Tuning a minibinder against a putative transcriptional regulator

The surface this binder covered had two parts: a loop mixing polar and hydrophobic side chains, and neighbouring strands rich in glycines and aromatic rings. It belonged to a putative transcriptional regulator, of which the sequence here may be a single domain. All structures and binding outcomes were computed, and none was measured.

Target sequence: MKKIINGSRYNTETAQRLGTHENNCLPNDIYYRGQDLYRTKAGKYFIHNYGNGFPLPDGFWGWGEEITPITEDAAREWAEKYLDGDDYEAAFGEVVEDARLNVLLPQELLDKLDARSAADGANRSEIVRAALRAYLSSGVSRTEK

Starting binder, 63 residues: SEEEKIKILKKIAYEKIEWLKENGLKEKYIKYISKHAKNSTSVEQLESLIDFLIKAIEKVKAQ

The target's loop included Asn28, Asp29, Ile30 and Tyr31, while its strands supplied Asn52, Gly53, Phe60, Trp61 and Gly62. The binder met them mainly with its second and third helices. In each round, a script made substitutions in the parent sequence, meaning the best design up to that point.

Round 1 made H36F and E44Q. The binder's His36, in helix 2, had hydrogen-bonded to the backbone of target Asn28 and rested against target Ile30 and Asn52. Its Glu44, in helix 3, only grazed target Asp29. The predicted interaction benefited, and the variant became the parent. Phe36 lay across target Asn28, Asp29, Ile30 and Asn52, and Gln44 bonded to the backbone of target Asn24. Broader packing and one less negative charge near an aspartate may both have helped.

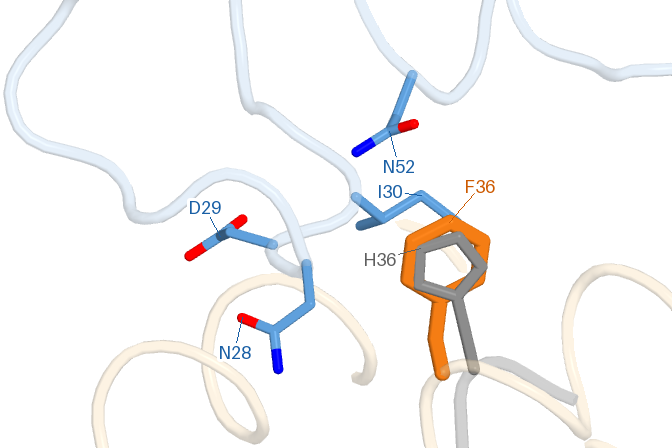
H36F beside target Asn28, Asp29, Ile30 and Asn52, with the old side chain gray, the new one orange and target residues blue. In every panel, a dashed line is a polar contact in that particular model; the text goes by what most predictions agree on, which may be fewer bonds.

Round 2 tried Q45N and F52V in helix 3. Binder Gln45 had hydrogen-bonded to target Asn28 and touched Asp29, while binder Phe52 sat against target Ile30, Tyr31 and Trp61. In the model, the pair appeared to leave the binder far worse at binding. No reliable bound arrangement emerged. Both side chains had shrunk, perhaps leaving their partners out of reach.

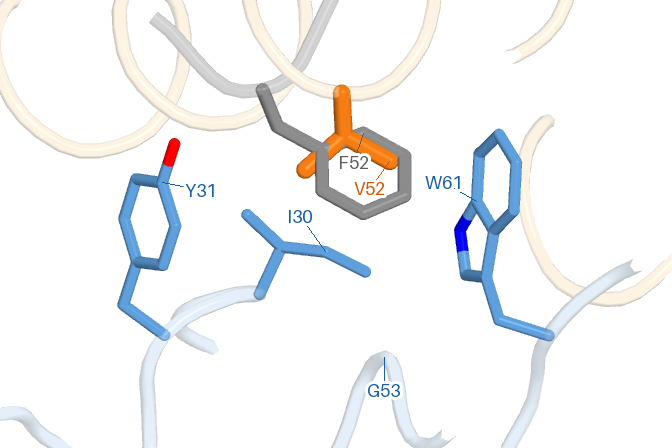
F52V with target Ile30, Tyr31, Gly53 and Trp61.

Round 3 brought Y29M and Y32N to helix 2. Binder Tyr29 had leaned on target Phe60. Binder Tyr32 had contacted target Ile30, Trp61 and Gly62 and hydrogen-bonded to the backbone of Gly53. With these applied, predicted binding went down sharply. The model could not place the binder with confidence, plausibly because both rings facing the strands were gone.

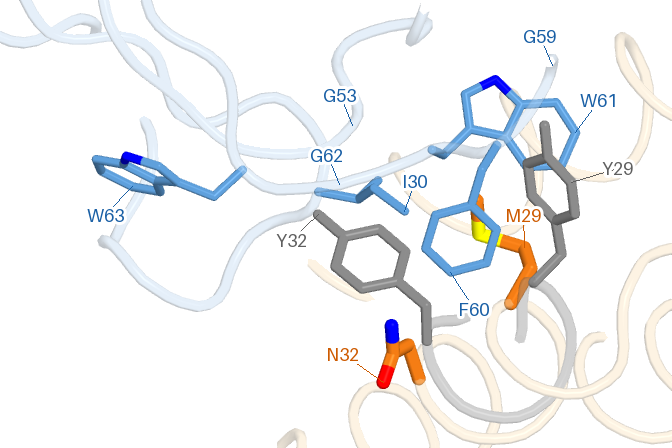
Y32N and Y29M, overlaid on the parent's pose, near target Ile30, Gly53, Phe60 and Trp61.

Round 4 combined Y29N with F52W, replacing the binder's ring against target Phe60 and its ring against target Ile30, Tyr31 and Trp61. The pair seemed to help predicted binding and was carried forward. Binder Asn29 touched target Phe60 and Trp61 and hydrogen-bonded to the latter's backbone, while binder Lys26 also reached Phe60. Trp52 kept the same neighbours, although its backbone bond to target Tyr31 vanished, as did binder Ala56's contact with Trp61. The asparagine's new bond was a plausible source of the gain, though neither substitution was tested alone.

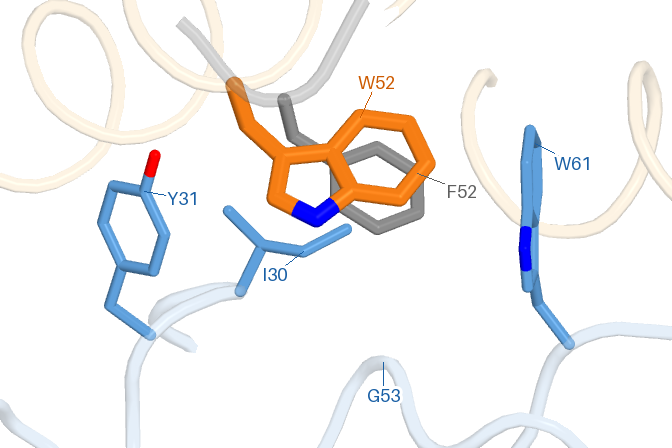
F52W among target Ile30, Tyr31, Gly53 and Trp61.

Round 5 reversed two charges with K26E and K28D. The binder's Lys26, in a loop, and Lys28, in helix 2, had both lain against target Phe60, and Lys28 formed a salt bridge with target Asp58. This was likely a large setback for predicted binding. Glu26 still touched Phe60, but Asp28 found no lasting partner. Losing the salt bridge and bringing acids toward an aspartate probably both cost something.

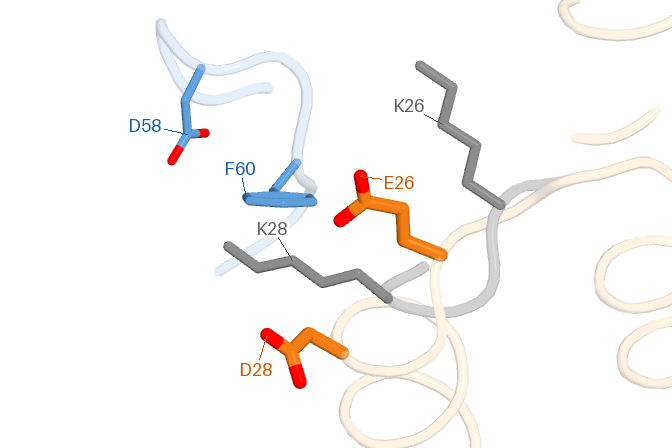
K28D and K26E beside target Asp58 and Phe60.

Round 6 tested I33L and S48N. Binder Ile33, in helix 2, had touched target Trp61, and binder Ser48, in helix 3, had hydrogen-bonded to target Asp29 beside Tyr31. The predicted interaction was essentially unaffected, and the parent stayed. Leu33 only brushed target Ile30, while Asn48 kept the hydrogen bond and, along with binder Gln45, rested against Asp29. Small gains and losses may have cancelled.

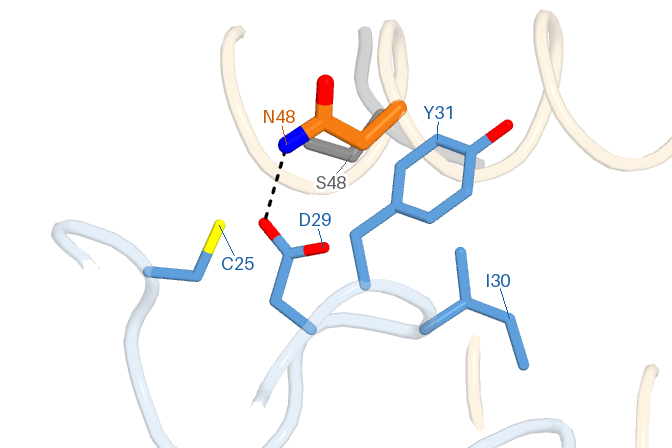
S48N with target Cys25, Asp29, Ile30 and Tyr31.

Round 7 paired S42T with W52F. The binder's Ser42, in a loop, had no consistent target contact, and its Trp52 lay against target Ile30, Tyr31 and Trp61. The substitutions appeared to leave the modelled binder better at binding, making this the new parent. Thr42 just reached target Leu26. Phe52 added contact with target Gly53 and recovered its backbone bond to Tyr31, while binder Ala56 met target Trp61 again and binder Gln45 touched target Asp29. The smaller ring probably let helix 3 seat more closely, though the threonine may have contributed.

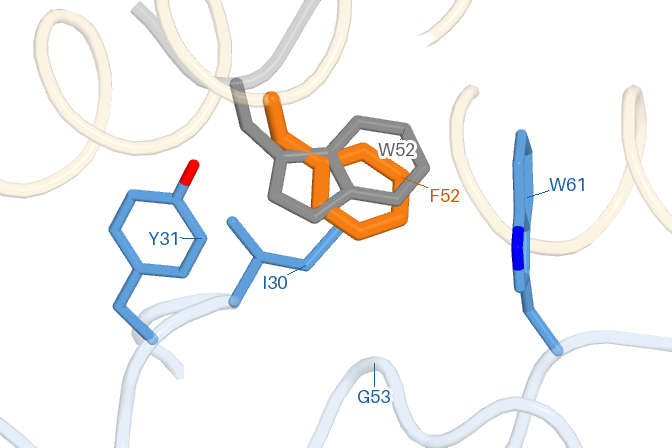
W52F among target Ile30, Tyr31, Gly53 and Trp61.

Round 8 put L49F and D51F into helix 3. Binder Leu49 had rested on target Ile30, and binder Asp51 had touched and hydrogen-bonded to target Tyr31. Predicted binding fell steeply. Phe49 still met Ile30, but Phe51 scarcely reached Tyr31. The backbone bond from binder Phe52 to Tyr31 disappeared too, along with packing by binder Lys26 and Gln45. The added bulk may have displaced the helix, and phenylalanine could not accept the tyrosine's hydrogen bond as aspartate had.

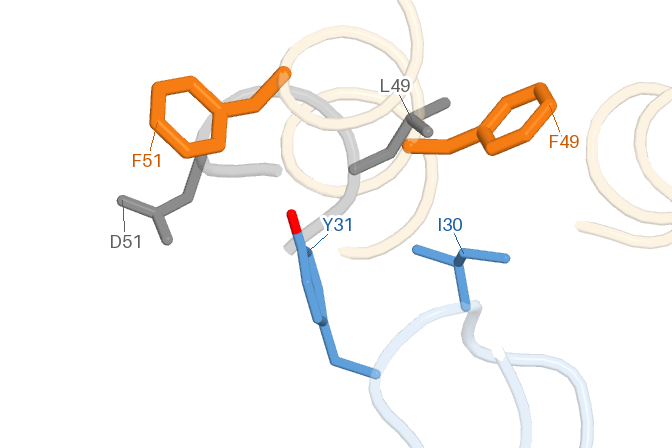
D51F and L49F beside target Ile30 and Tyr31.

Round 9 tried D51M and F52V, changing both binder residues that hydrogen-bonded to target Tyr31. The pair seemed to hurt predicted binding badly. Met51 made only glancing contact with Tyr31, and Val52 kept target Ile30 and Tyr31 but lost Gly53 and Trp61. Contacts along the strands reshuffled, with binder Leu25 moving from target Trp61 to Phe60. Both bonds to Tyr31 were gone, and valine was probably too short to span loop and strands.

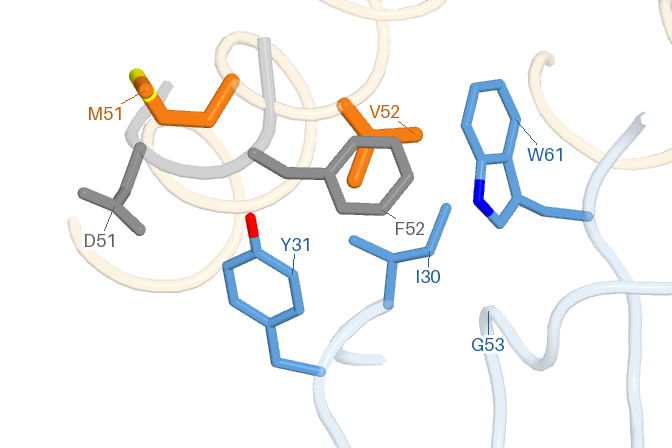
F52V and D51M with target Ile30, Tyr31, Gly53 and Trp61.

Round 10 made Y32L and Q45H. Binder Tyr32 had covered target Gly53, Trp61 and Gly62 while bonding to the Gly53 backbone, and binder Gln45 had engaged target Asn28 and Asp29. The prediction pointed to a major setback, with no dependable docking. Glycines leave backbone exposed for a flat ring to lie on, and leucine offered neither that ring nor a hydroxyl, though the histidine could have shared the blame.

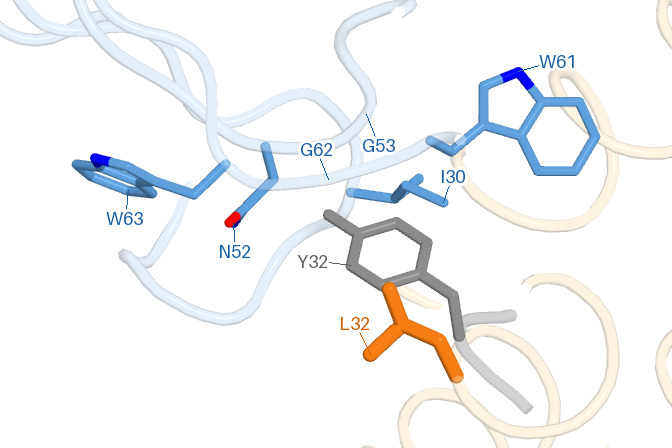
Y32L, overlaid on the parent's pose, near target Gly53, Trp61 and Gly62.

Round 11 introduced L25P and F36L. The binder's loop residue Leu25 had touched target Trp61, and its Phe36 had covered target Asn28, Asp29, Ile30 and Asn52. The predicted interaction suffered. Pro25 still met Trp61, but Leu36 reached only Ile30. Binder Asn29 gained a bond to the backbone of target Gly59, while binder Lys28 lost its salt bridge. Reduced coverage at position 36 and a loop reshaped by proline were both plausible causes.

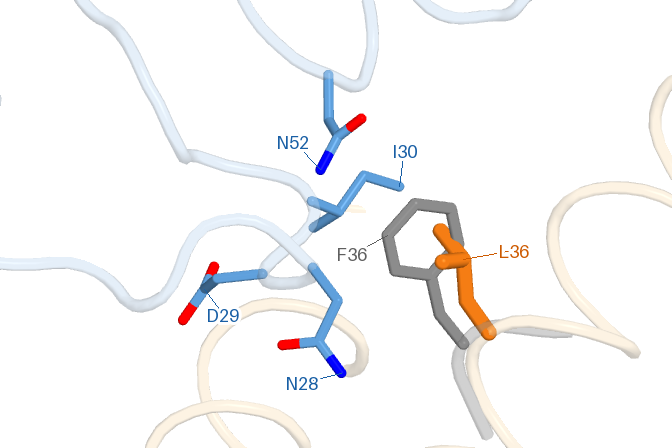
F36L beside target Asn28, Asp29, Ile30 and Asn52.

Round 12 took Q45H and L49I, at the binder positions that met target Asn28 and Asp29, and target Ile30, respectively. In the model, they appeared to leave the binder worse at binding. His45 kept the hydrogen bond and packing, and Ile49 still touched Ile30, so the contacts did not explain the decline.

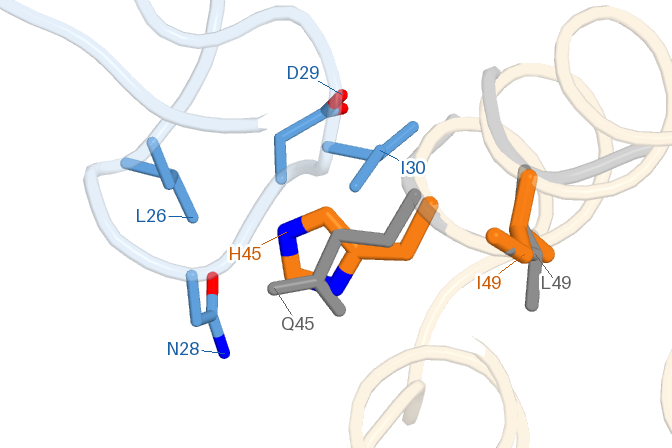
Q45H and L49I with target Leu26, Asn28, Asp29 and Ile30.

Round 13 combined F36R with Q45H, altering two binder residues that both contacted target Asn28 and Asp29. With these applied, expected binding dropped a long way, and the binder's position became uncertain. Since His45 had allowed docking in round 12, suspicion fell more on arginine, a flexible, charged replacement for a ring lying over target Ile30.

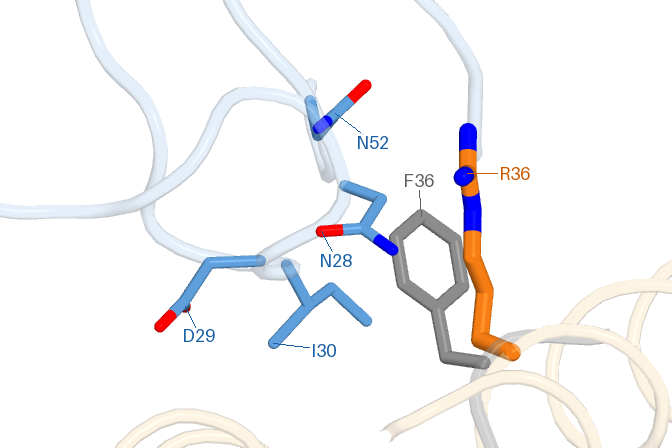
F36R, overlaid on the parent's pose, near target Asn28, Asp29, Ile30 and Asn52.

Round 14 tested Y32W and S48D. Binder Tyr32 had hydrogen-bonded to the backbone of target Gly53, and binder Ser48 to target Asp29. The pair seemed to hurt predicted binding. Trp32 spread over target Ile30, Asn52, Phe60, Trp61 and Gly62 without the Gly53 bond, and Asp48 put a negative charge next to target Asp29. New bonds formed to target Asp58 and Gly59, but apparently did not offset the lost ones and the likely repulsion.

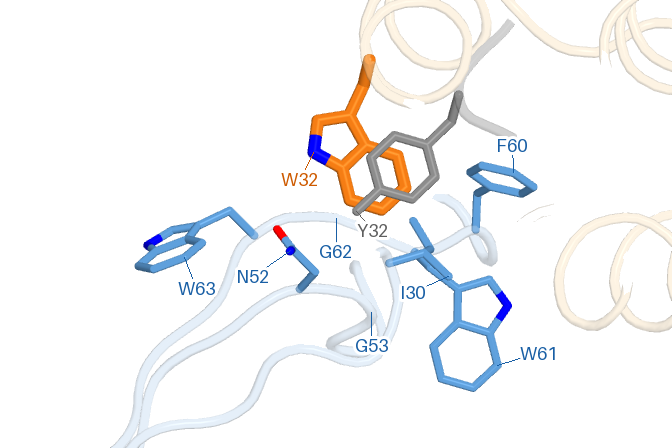
Y32W with target Ile30, Asn52, Gly53, Phe60, Trp61 and Gly62.

Round 15 made N29W and Q45F. Binder Asn29 had hydrogen-bonded to the backbone of target Trp61, and binder Gln45 to target Asn28. This was likely a severe setback, as the prediction gave no trustworthy complex. Bulky rings had replaced two amides, probably sacrificing both bonds. Size at position 29 was not clearly the problem, since tyrosine had fitted there earlier.

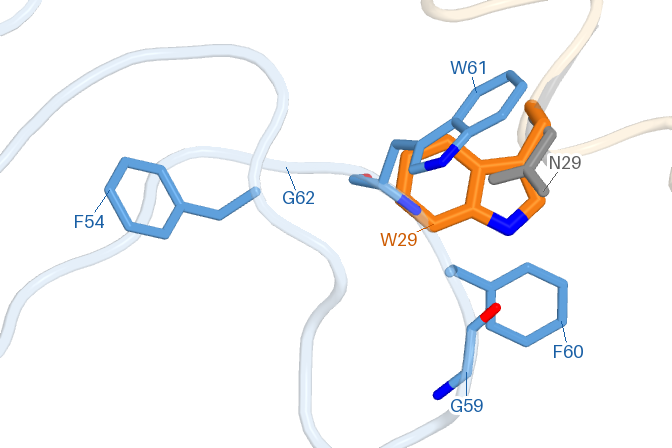
N29W, overlaid on the parent's pose, near target Gly59, Phe60, Trp61 and Gly62.

Round 16 applied Y32S and F36V to the helix 2 rings that lay over the target's strand glycines and its loop around Ile30. The predicted interaction suffered heavily, and the model settled on no convincing placement. Such small side chains presumably left much of that surface uncovered.

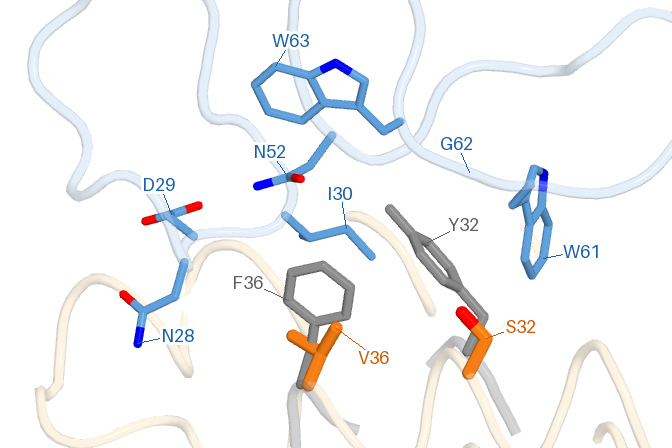
Y32S and F36V, overlaid on the parent's pose, near target Asn28, Ile30, Asn52, Trp61 and Gly62.

Round 17 joined Y32W with I33L. Both original binder residues had touched target Trp61, and Tyr32 also bonded to the Gly53 backbone. The modelled binder appeared worse at binding. Leu33 kept Trp61, and Trp32 packed widely but again lacked the bond to Gly53. With I33L part of a neutral pair in round 6, the missing tyrosine hydroxyl was the likelier cause.

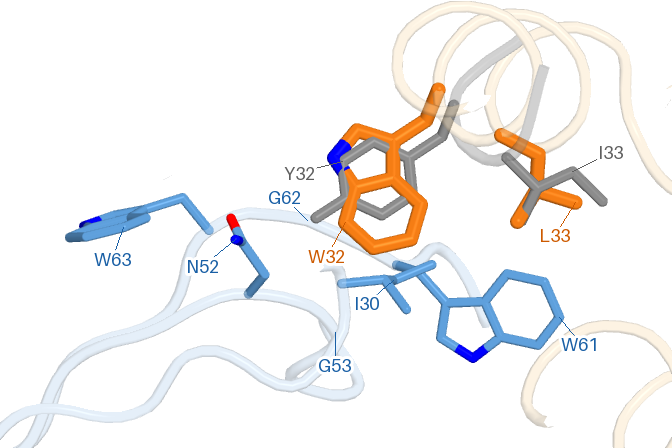
Y32W and I33L with target Ile30, Asn52, Gly53, Trp61 and Gly62.

Round 18 tried L25F and Q44W. Binder Leu25 had rested on target Trp61, and binder Gln44 had bonded to the backbone of target Asn24. Predicted binding went down greatly, with no credible bound structure. Either larger ring might have crowded its end of the interface, and the glutamine's bond was probably lost.

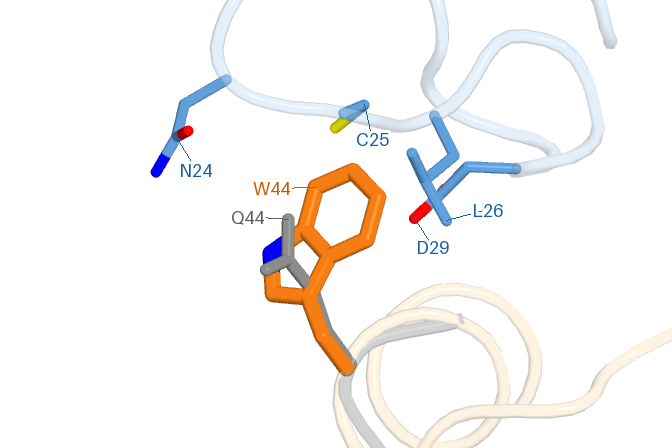
Q44W, overlaid on the parent's pose, near target Asn24, Cys25, Leu26 and Asp29.

The best design overall came from round 7 and carried Y29N, H36F, S42T and E44Q, with position 52 back at phenylalanine. Its interface was confidently modelled, and it was predicted to bind far better than the starting design.

Final binder: SEEEKIKILKKIAYEKIEWLKENGLKEKNIKYISKFAKNSTTVQQLESLIDFLIKAIEKVKAQ

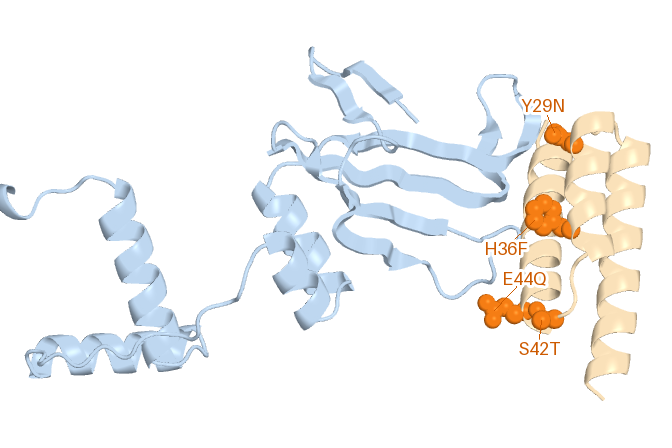
The final complex, with the target pale blue, the binder pale orange and side chains that differ from the start as orange spheres.

Because substitutions came in pairs, the lessons for single positions remained inferences. The predictions favored a core of three binder rings: Tyr32 over the target's strand glycines with its hydroxyl bonded to backbone, Phe36 across the loop around target Ile30, and Phe52 linking target Ile30 and Tyr31 to Trp61. The binder's Leu25, Ile33, Leu49 and Ala56 added modest hydrophobic packing around them.

Beyond that core, the predictions favored polar side chains matched to specific partners: binder Asn29 for the backbone of target Trp61, Gln44 for the backbone of target Asn24, Gln45 for target Asn28, serine or asparagine at 48 for target Asp29, Asp51 for target Tyr31 and Lys28 for target Asp58. They weighed against shrinking the core rings, enlarging Tyr32 to tryptophan, trading those polar partners for bulky hydrophobes, and placing acids near the target's Asp29 or Asp58.